Designing a minibinder against bacterial ribosome-binding factor A

The surface that the binder covers on ribosome-binding factor A spans an early helix, a strand with its neighbouring loops, and a helix near the C-terminus. It mixes exposed hydrophobic side chains with polar and charged ones. The binder, 94 residues long, lays its third and fourth helices across it.

Target sequence: MPKRAEQIAEVIQRKLNDFFIREIEFPRDSLVTITNVRVTPDLKHAILLLSILPITKTGTVLKIITKRLGQARRFLSQQLTARQCPELKLAVDDFALKNRKIEKLLADIKKPESLN

Starting binder: SKEEKRIEELLKEIKEAEKELAKYAKERDFEGQKRTLERIIDLLGKIYGNDNVLIEVLRILLEEAKSAPELFNISYQTKILTRQAERELKRAQQ

All structures and changes in binding here are computed, and no experiment has checked them. Each candidate is made from the best design so far, called the parent, and compared with it. Edits are always to the binder, and target residues are identified as such.

Q: What happens when L58I in helix 3 is combined with Y76R in helix 4?

A: The candidate ranks far lower and is dropped. In the parent, L58 rests on target L31, and Y76 on target N17 and I21. After the edits, no reliable bound arrangement emerges. Branching near the backbone at 58 or trading a ring for a charge at 76 could each disturb the fit, and their effects cannot be separated.

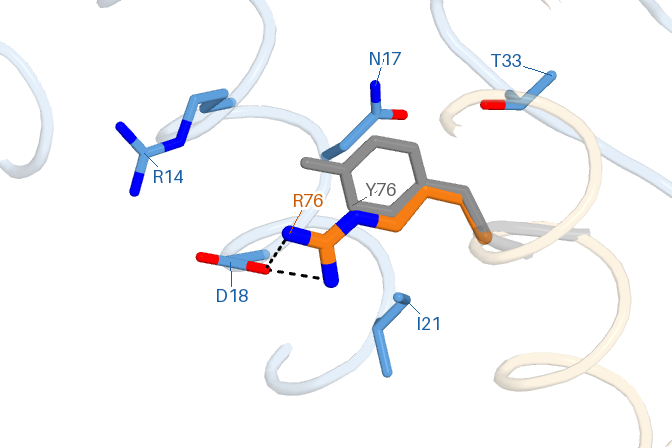
Y76R near target N17 and I21, with the old side chain in gray, the new one in orange and target residues in blue. Each close-up shows one of several predicted models, with close polar atoms joined by dashes; the text counts only contacts that most of the models share.

Q: How does L54Y, in helix 3, fare?

A: It is predicted to impair binding severely. L54 lies against target D29, S30 and L31, whereas the tyrosine version cannot be placed on the target with confidence. Its polar hydroxyl may be hard to accommodate here. The parent stays.

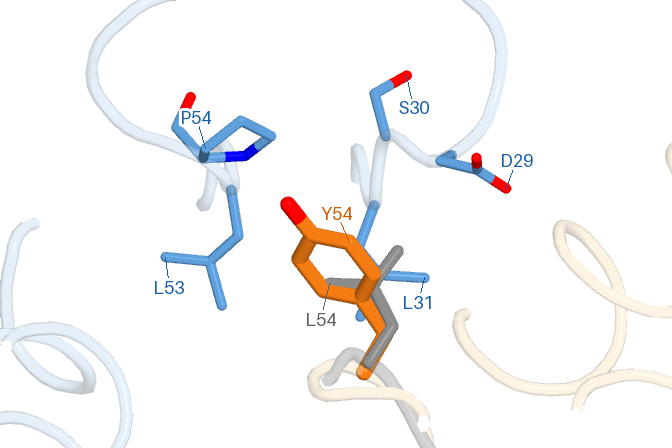
L54Y beside target D29, S30, L31, L53 and P54.

Q: Does E18Q, in helix 1, matter?

A: The ranking is about the same, and the edit is not kept. Neither side chain has a lasting contact with the target, which probably explains why removing the charge does so little.

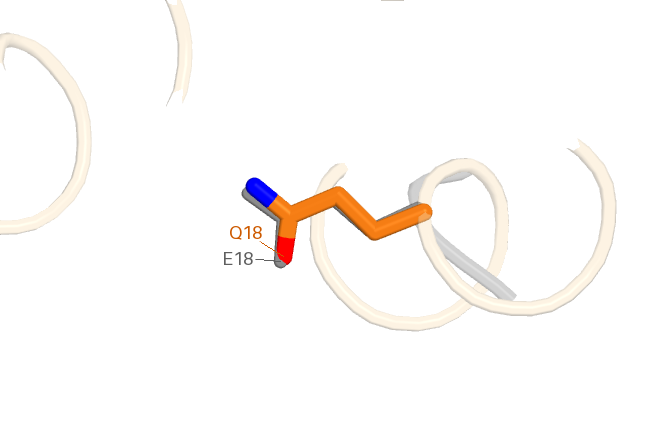
E18Q, with no target residue near enough to be drawn.

Q: What does Q77E do in helix 4?

A: The predicted effect is strongly negative, so the parent stands. Q77 sits against T33 on the target's strand, and with glutamate the binding mode becomes uncertain. The side chains have similar shapes, so the likely cost is burying a charge or losing the amide's hydrogen-bond donor.

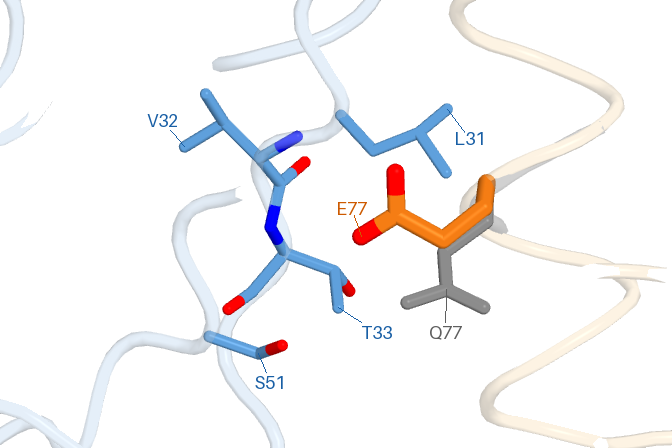
Q77E laid onto the parent's pose, near target L31, V32, T33 and S51.

Q: How does the helix 3 pair L54F and L58V compare with the parent?

A: This candidate is expected to be a stronger binder and becomes the parent. F54 keeps the leucine's contacts with target D29, S30 and L31 and also reaches target L53 and P54, while the shorter V58 only grazes target L31. Elsewhere, binder N73 gains hydrogen bonds to target Q13 and the backbone of target T35. Binder Q77 meets target L31, and binder I80 loses target F26. A broad ring without a hydroxyl plausibly fills the site better, though neither edit can be credited alone.

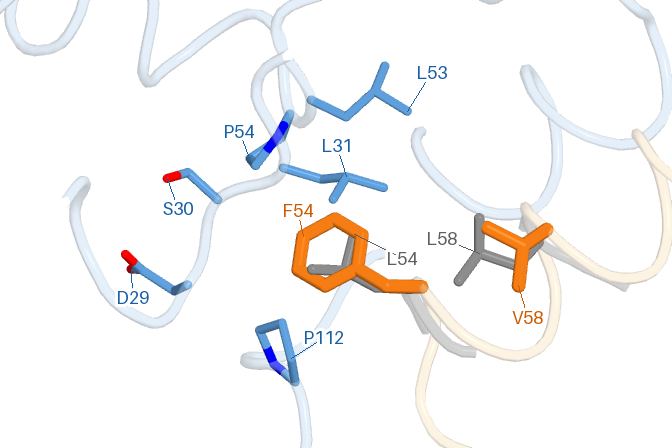
L54F and L58V beside target D29, S30, L31, L53 and P54.

Q: What follows from reversing a charge in helix 4 with K79E?

A: The candidate ranks lower and is set aside. Both side chains touch target I21, so the contacts do not explain the loss. Lysine's longer hydrocarbon stem or its positive charge may suit the surroundings better.

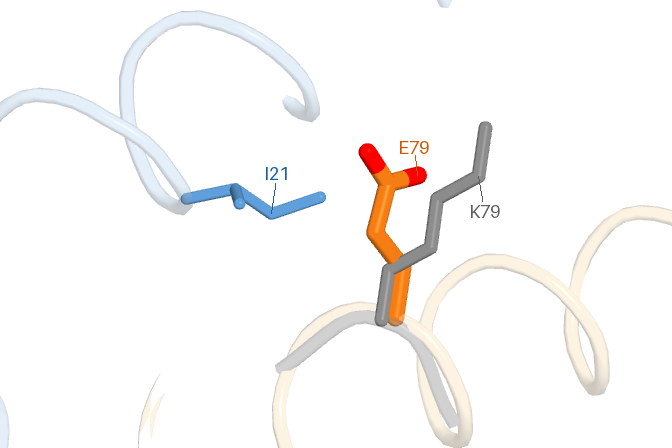
K79E next to target I21.

Q: What is the effect of V53T, in helix 3?

A: It is predicted to improve binding and is carried forward. Threonine has nearly the shape of valine, with a hydroxyl replacing a methyl, and it leans on the same target residues, L105 and I109. The contacts offer no clear reason for the gain.

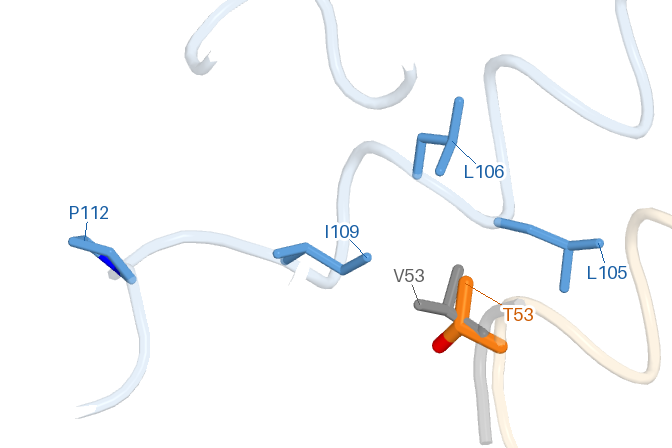
V53T beside target L105, L106 and I109.

Q: How does R87Y, in helix 4, turn out?

A: A much weaker binder is expected, and R87 stays. The arginine donates a hydrogen bond to the backbone of target I21 and lies along target E25, but tyrosine holds no stable contact. Binder R91 also loses its salt bridge to target E25 and comes near the like-charged target R28. A long, flexible donor seems to suit this stretch of backbone in a way the ring cannot.

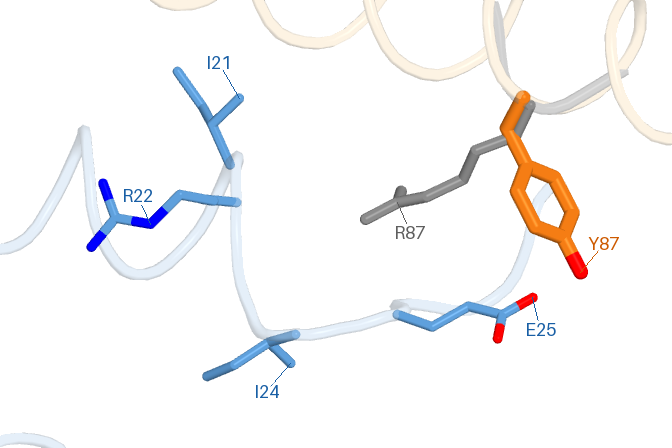
R87Y near target I21, R22, I24 and E25.

Q: What comes of I80M, also in helix 4?

A: The predicted effect is strongly positive, making this the new parent. I80 touches target I21 and L31, and methionine keeps these while adding target F20 and F26. Its longer, unbranched chain probably threads further into the hydrophobic cluster. Binder R83 and R87 also gain hydrogen bonds to the backbone of target R22, although binder R91 moves close to target R28.

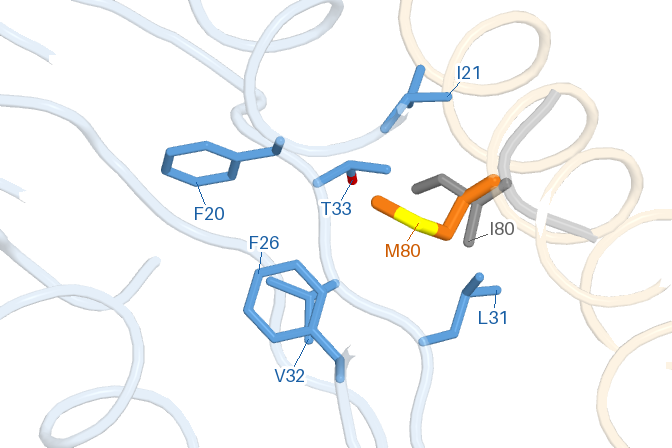
I80M among target F20, I21, F26 and L31.

Q: What if Y76S and M80F are made together in helix 4?

A: The pair is predicted to impair binding and is not kept. Y76 covers target N17 and T33, which the small serine only brushes. F80 retains target I21, F26 and L31 and adds S30 and V32, but loses F20. Binder Q84 gains a hydrogen bond to the backbone of target P27, while binder F54 loses target I109 and binder K79 loses target I21. Either the lost cover at 76 or the stiffer side chain at 80 could be responsible.

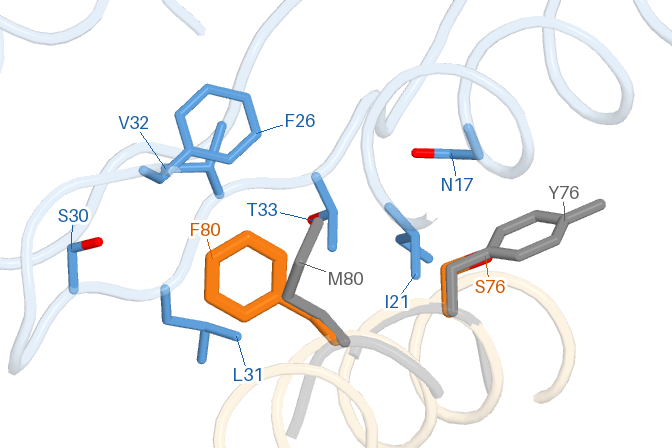
M80F and Y76S near target N17, I21, F26, L31 and T33.

Q: Where does V57I in helix 3, with L81D in helix 4, rank?

A: It ranks far below the parent, which is retained. V57 contacts target I102 and L81 contacts target L31, but the edited binder has no dependable docked position. Putting a carboxylate against a leucine is the likelier culprit, though extra bulk at 57 may contribute.

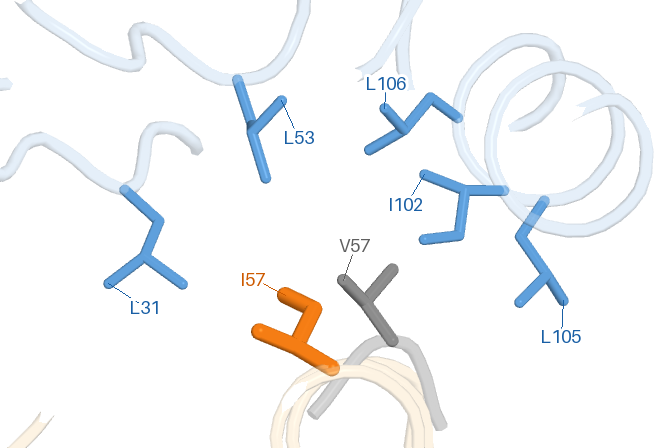
V57I laid onto the parent's pose, near target I102, L105 and L106.

Q: What does E56F do in helix 3?

A: It is predicted to impair binding greatly and is discarded. Both side chains lie against target L105, so the ring finds no new partner. Binder E88 ends up near target E25, another acid, but the contacts hardly account for so large a drop.

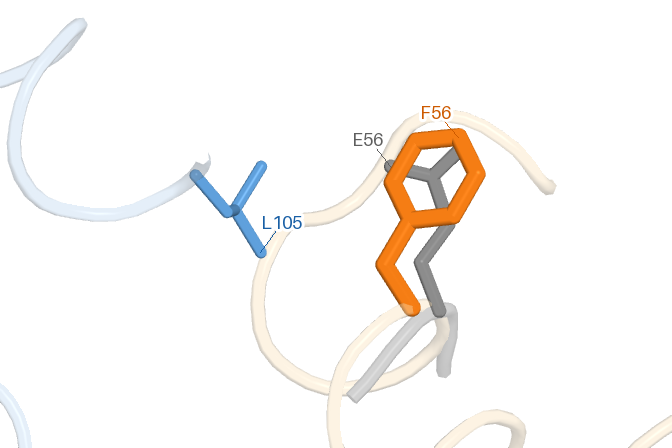
E56F next to target L105.

Q: How does the binder respond to L61G, in helix 3?

A: The predicted effect is neutral, and the parent keeps L61. Glycine gives up the leucine's contact with target I102. Binder V57 and I60 also cover that residue in the parent, which may make the leucine dispensable.

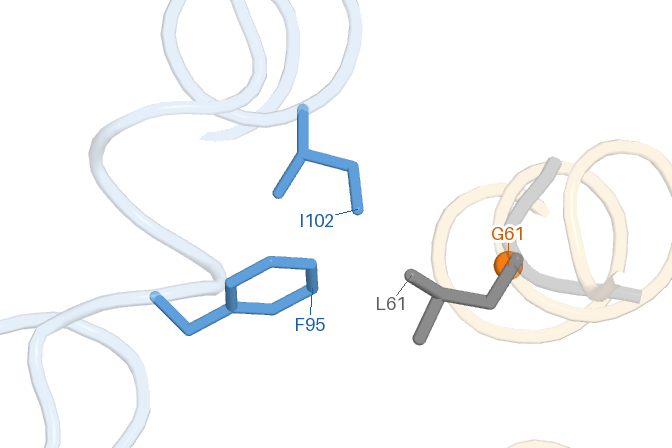
L61G near target F95 and I102.

Q: What about E88N with R91Y, near the end of helix 4?

A: The candidate ranks about level with the parent and is not adopted. The salt bridge from E88 to target R28 gives way to a glancing contact. Y91 replaces the arginine's salt bridge to target E25 with a hydrogen bond and packing, and removes a positive charge near target R28. Binder Y76 also meets target R14. The changes may cancel, or these salt bridges may be worth little.

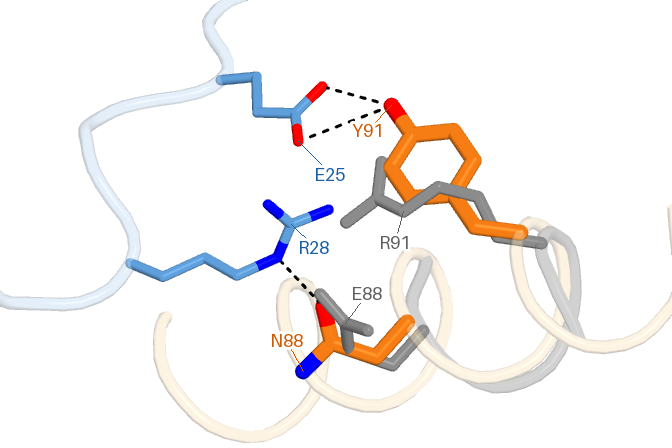
R91Y and E88N beside target E25 and R28.

Q: How do F54G and E64F fare together in helix 3?

A: The result is expected to be a far weaker binder and is dropped. F54 spans target D29, S30, L31, L53 and I109, whereas glycine scarcely reaches L31. F64 forfeits the glutamate's hydrogen bond to target N99 and salt bridge to target K101. The helix's other contacts shift too, with binder V57 leaving target I102 for L31 and L106. Both edits remove interactions, so the blame cannot be divided.

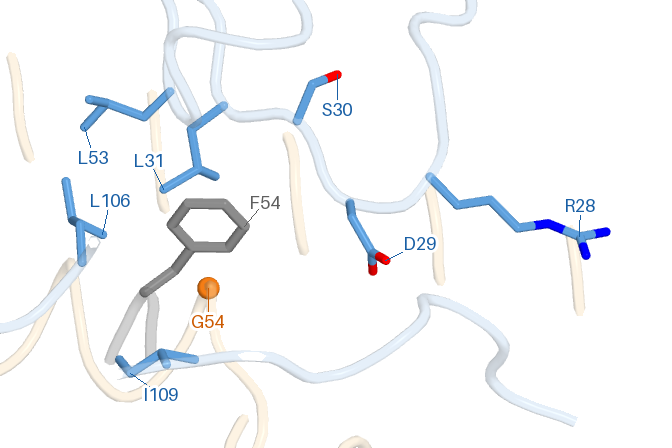
F54G near target D29, S30, L31, L53 and I109.

Q: And what happens with F54T alone?

A: It ranks much lower, so F54 stays. Of the ring's partners, threonine keeps only target L31. Further away, binder R87 loses its bond to the backbone of target R22, binder E88 loses its salt bridge, and binder R91 leaves target R28. This single edit suggests that a large hydrophobic side chain at 54 helps seat the whole binder.

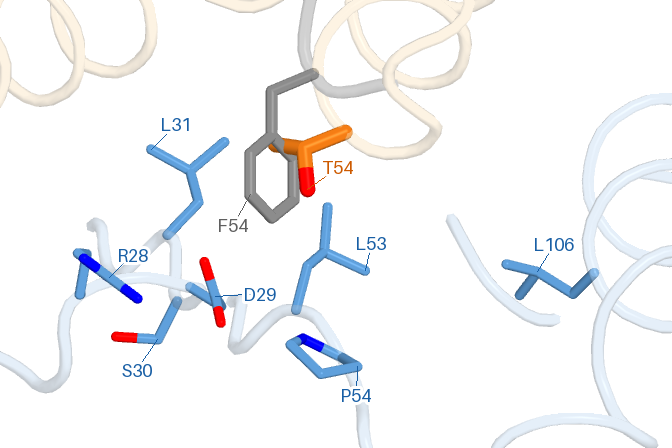
F54T near target D29, S30, L31 and L53.

Q: What is the effect of E88D with R91H in helix 4?

A: Predicted binding is essentially unchanged, and the parent stays. D88 preserves the salt bridge to target R28. H91 has no persistent contact, shedding both the attraction to target E25 and the repulsion from target R28, which may roughly offset each other.

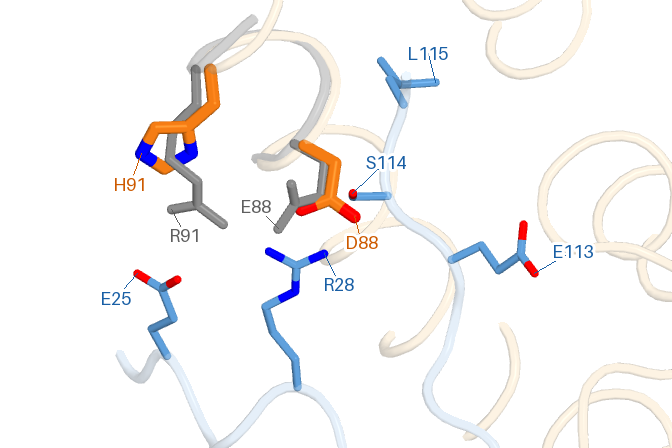
E88D and R91H near target E25 and R28.

Q: How does E64T in helix 3, with L81E in helix 4, turn out?

A: The predicted effect is strongly negative, and neither edit is kept. In the parent, E64 bonds to target N99 and K101, and L81 rests on target L31. The candidate yields no trustworthy complex. Threonine is probably too short for those bonds, and an acid again replaces a leucine facing hydrophobic surface, but neither edit is tested alone.

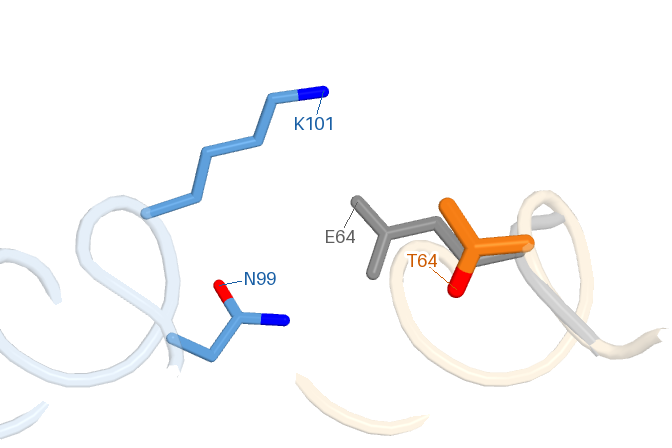
E64T laid onto the parent's pose, near target N99 and K101.

Q: What does E88A do on its own in helix 4?

A: The ranking barely moves, and the parent is retained. Alanine loses both the packing and the salt bridge with target R28. That pairing appears to contribute little, perhaps because water competes for charges at the rim of an interface.

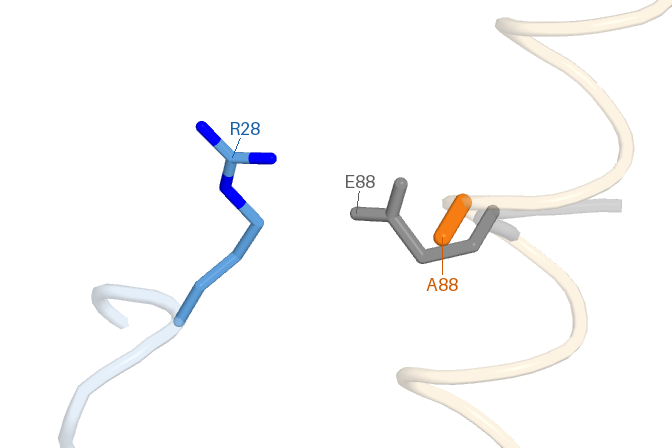
E88A next to target R28.

The best design overall carries V53T, L54F, L58V and I80M. It ranks far higher than the start, and its interface is predicted with confidence.

Final binder: SKEEKRIEELLKEIKEAEKELAKYAKERDFEGQKRTLERIIDLLGKIYGNDNTFIEVVRILLEEAKSAPELFNISYQTKMLTRQAERELKRAQQ

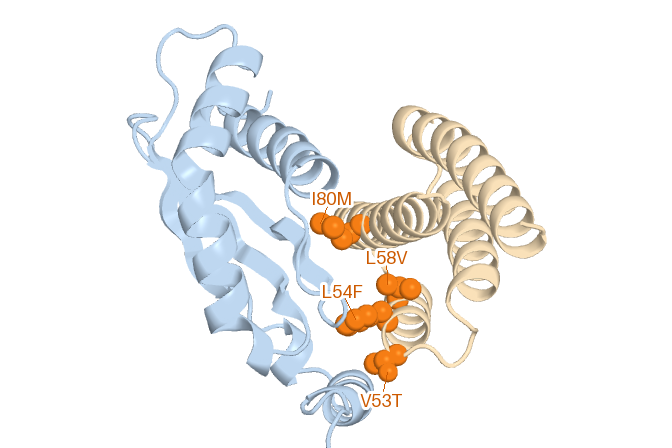
The whole final complex, with the target in pale blue, the binder in pale orange and side chains that differ from the start as orange spheres.

The predictions favor a hydrophobic centre built around target L31. Binder position 80 does best with a flexible methionine reaching target F20, I21 and F26. Position 54 does best with phenylalanine, introduced alongside V58, and poorly with tyrosine or threonine. Around this centre, they favor a neutral glutamine at 77, lysine over glutamate at 79, threonine over valine at 53, glutamate over phenylalanine at 56, and arginine at 87 to bond to the target's backbone.

Binder Y76, L81 and E64 look worth keeping, although the evidence comes only from paired edits. Positions 18, 61, 88 and 91 tolerate the changes tried. The main things the predictions advise against are new acids facing the target's strand, a small side chain at 54, and aromatic rings at 56 or 87.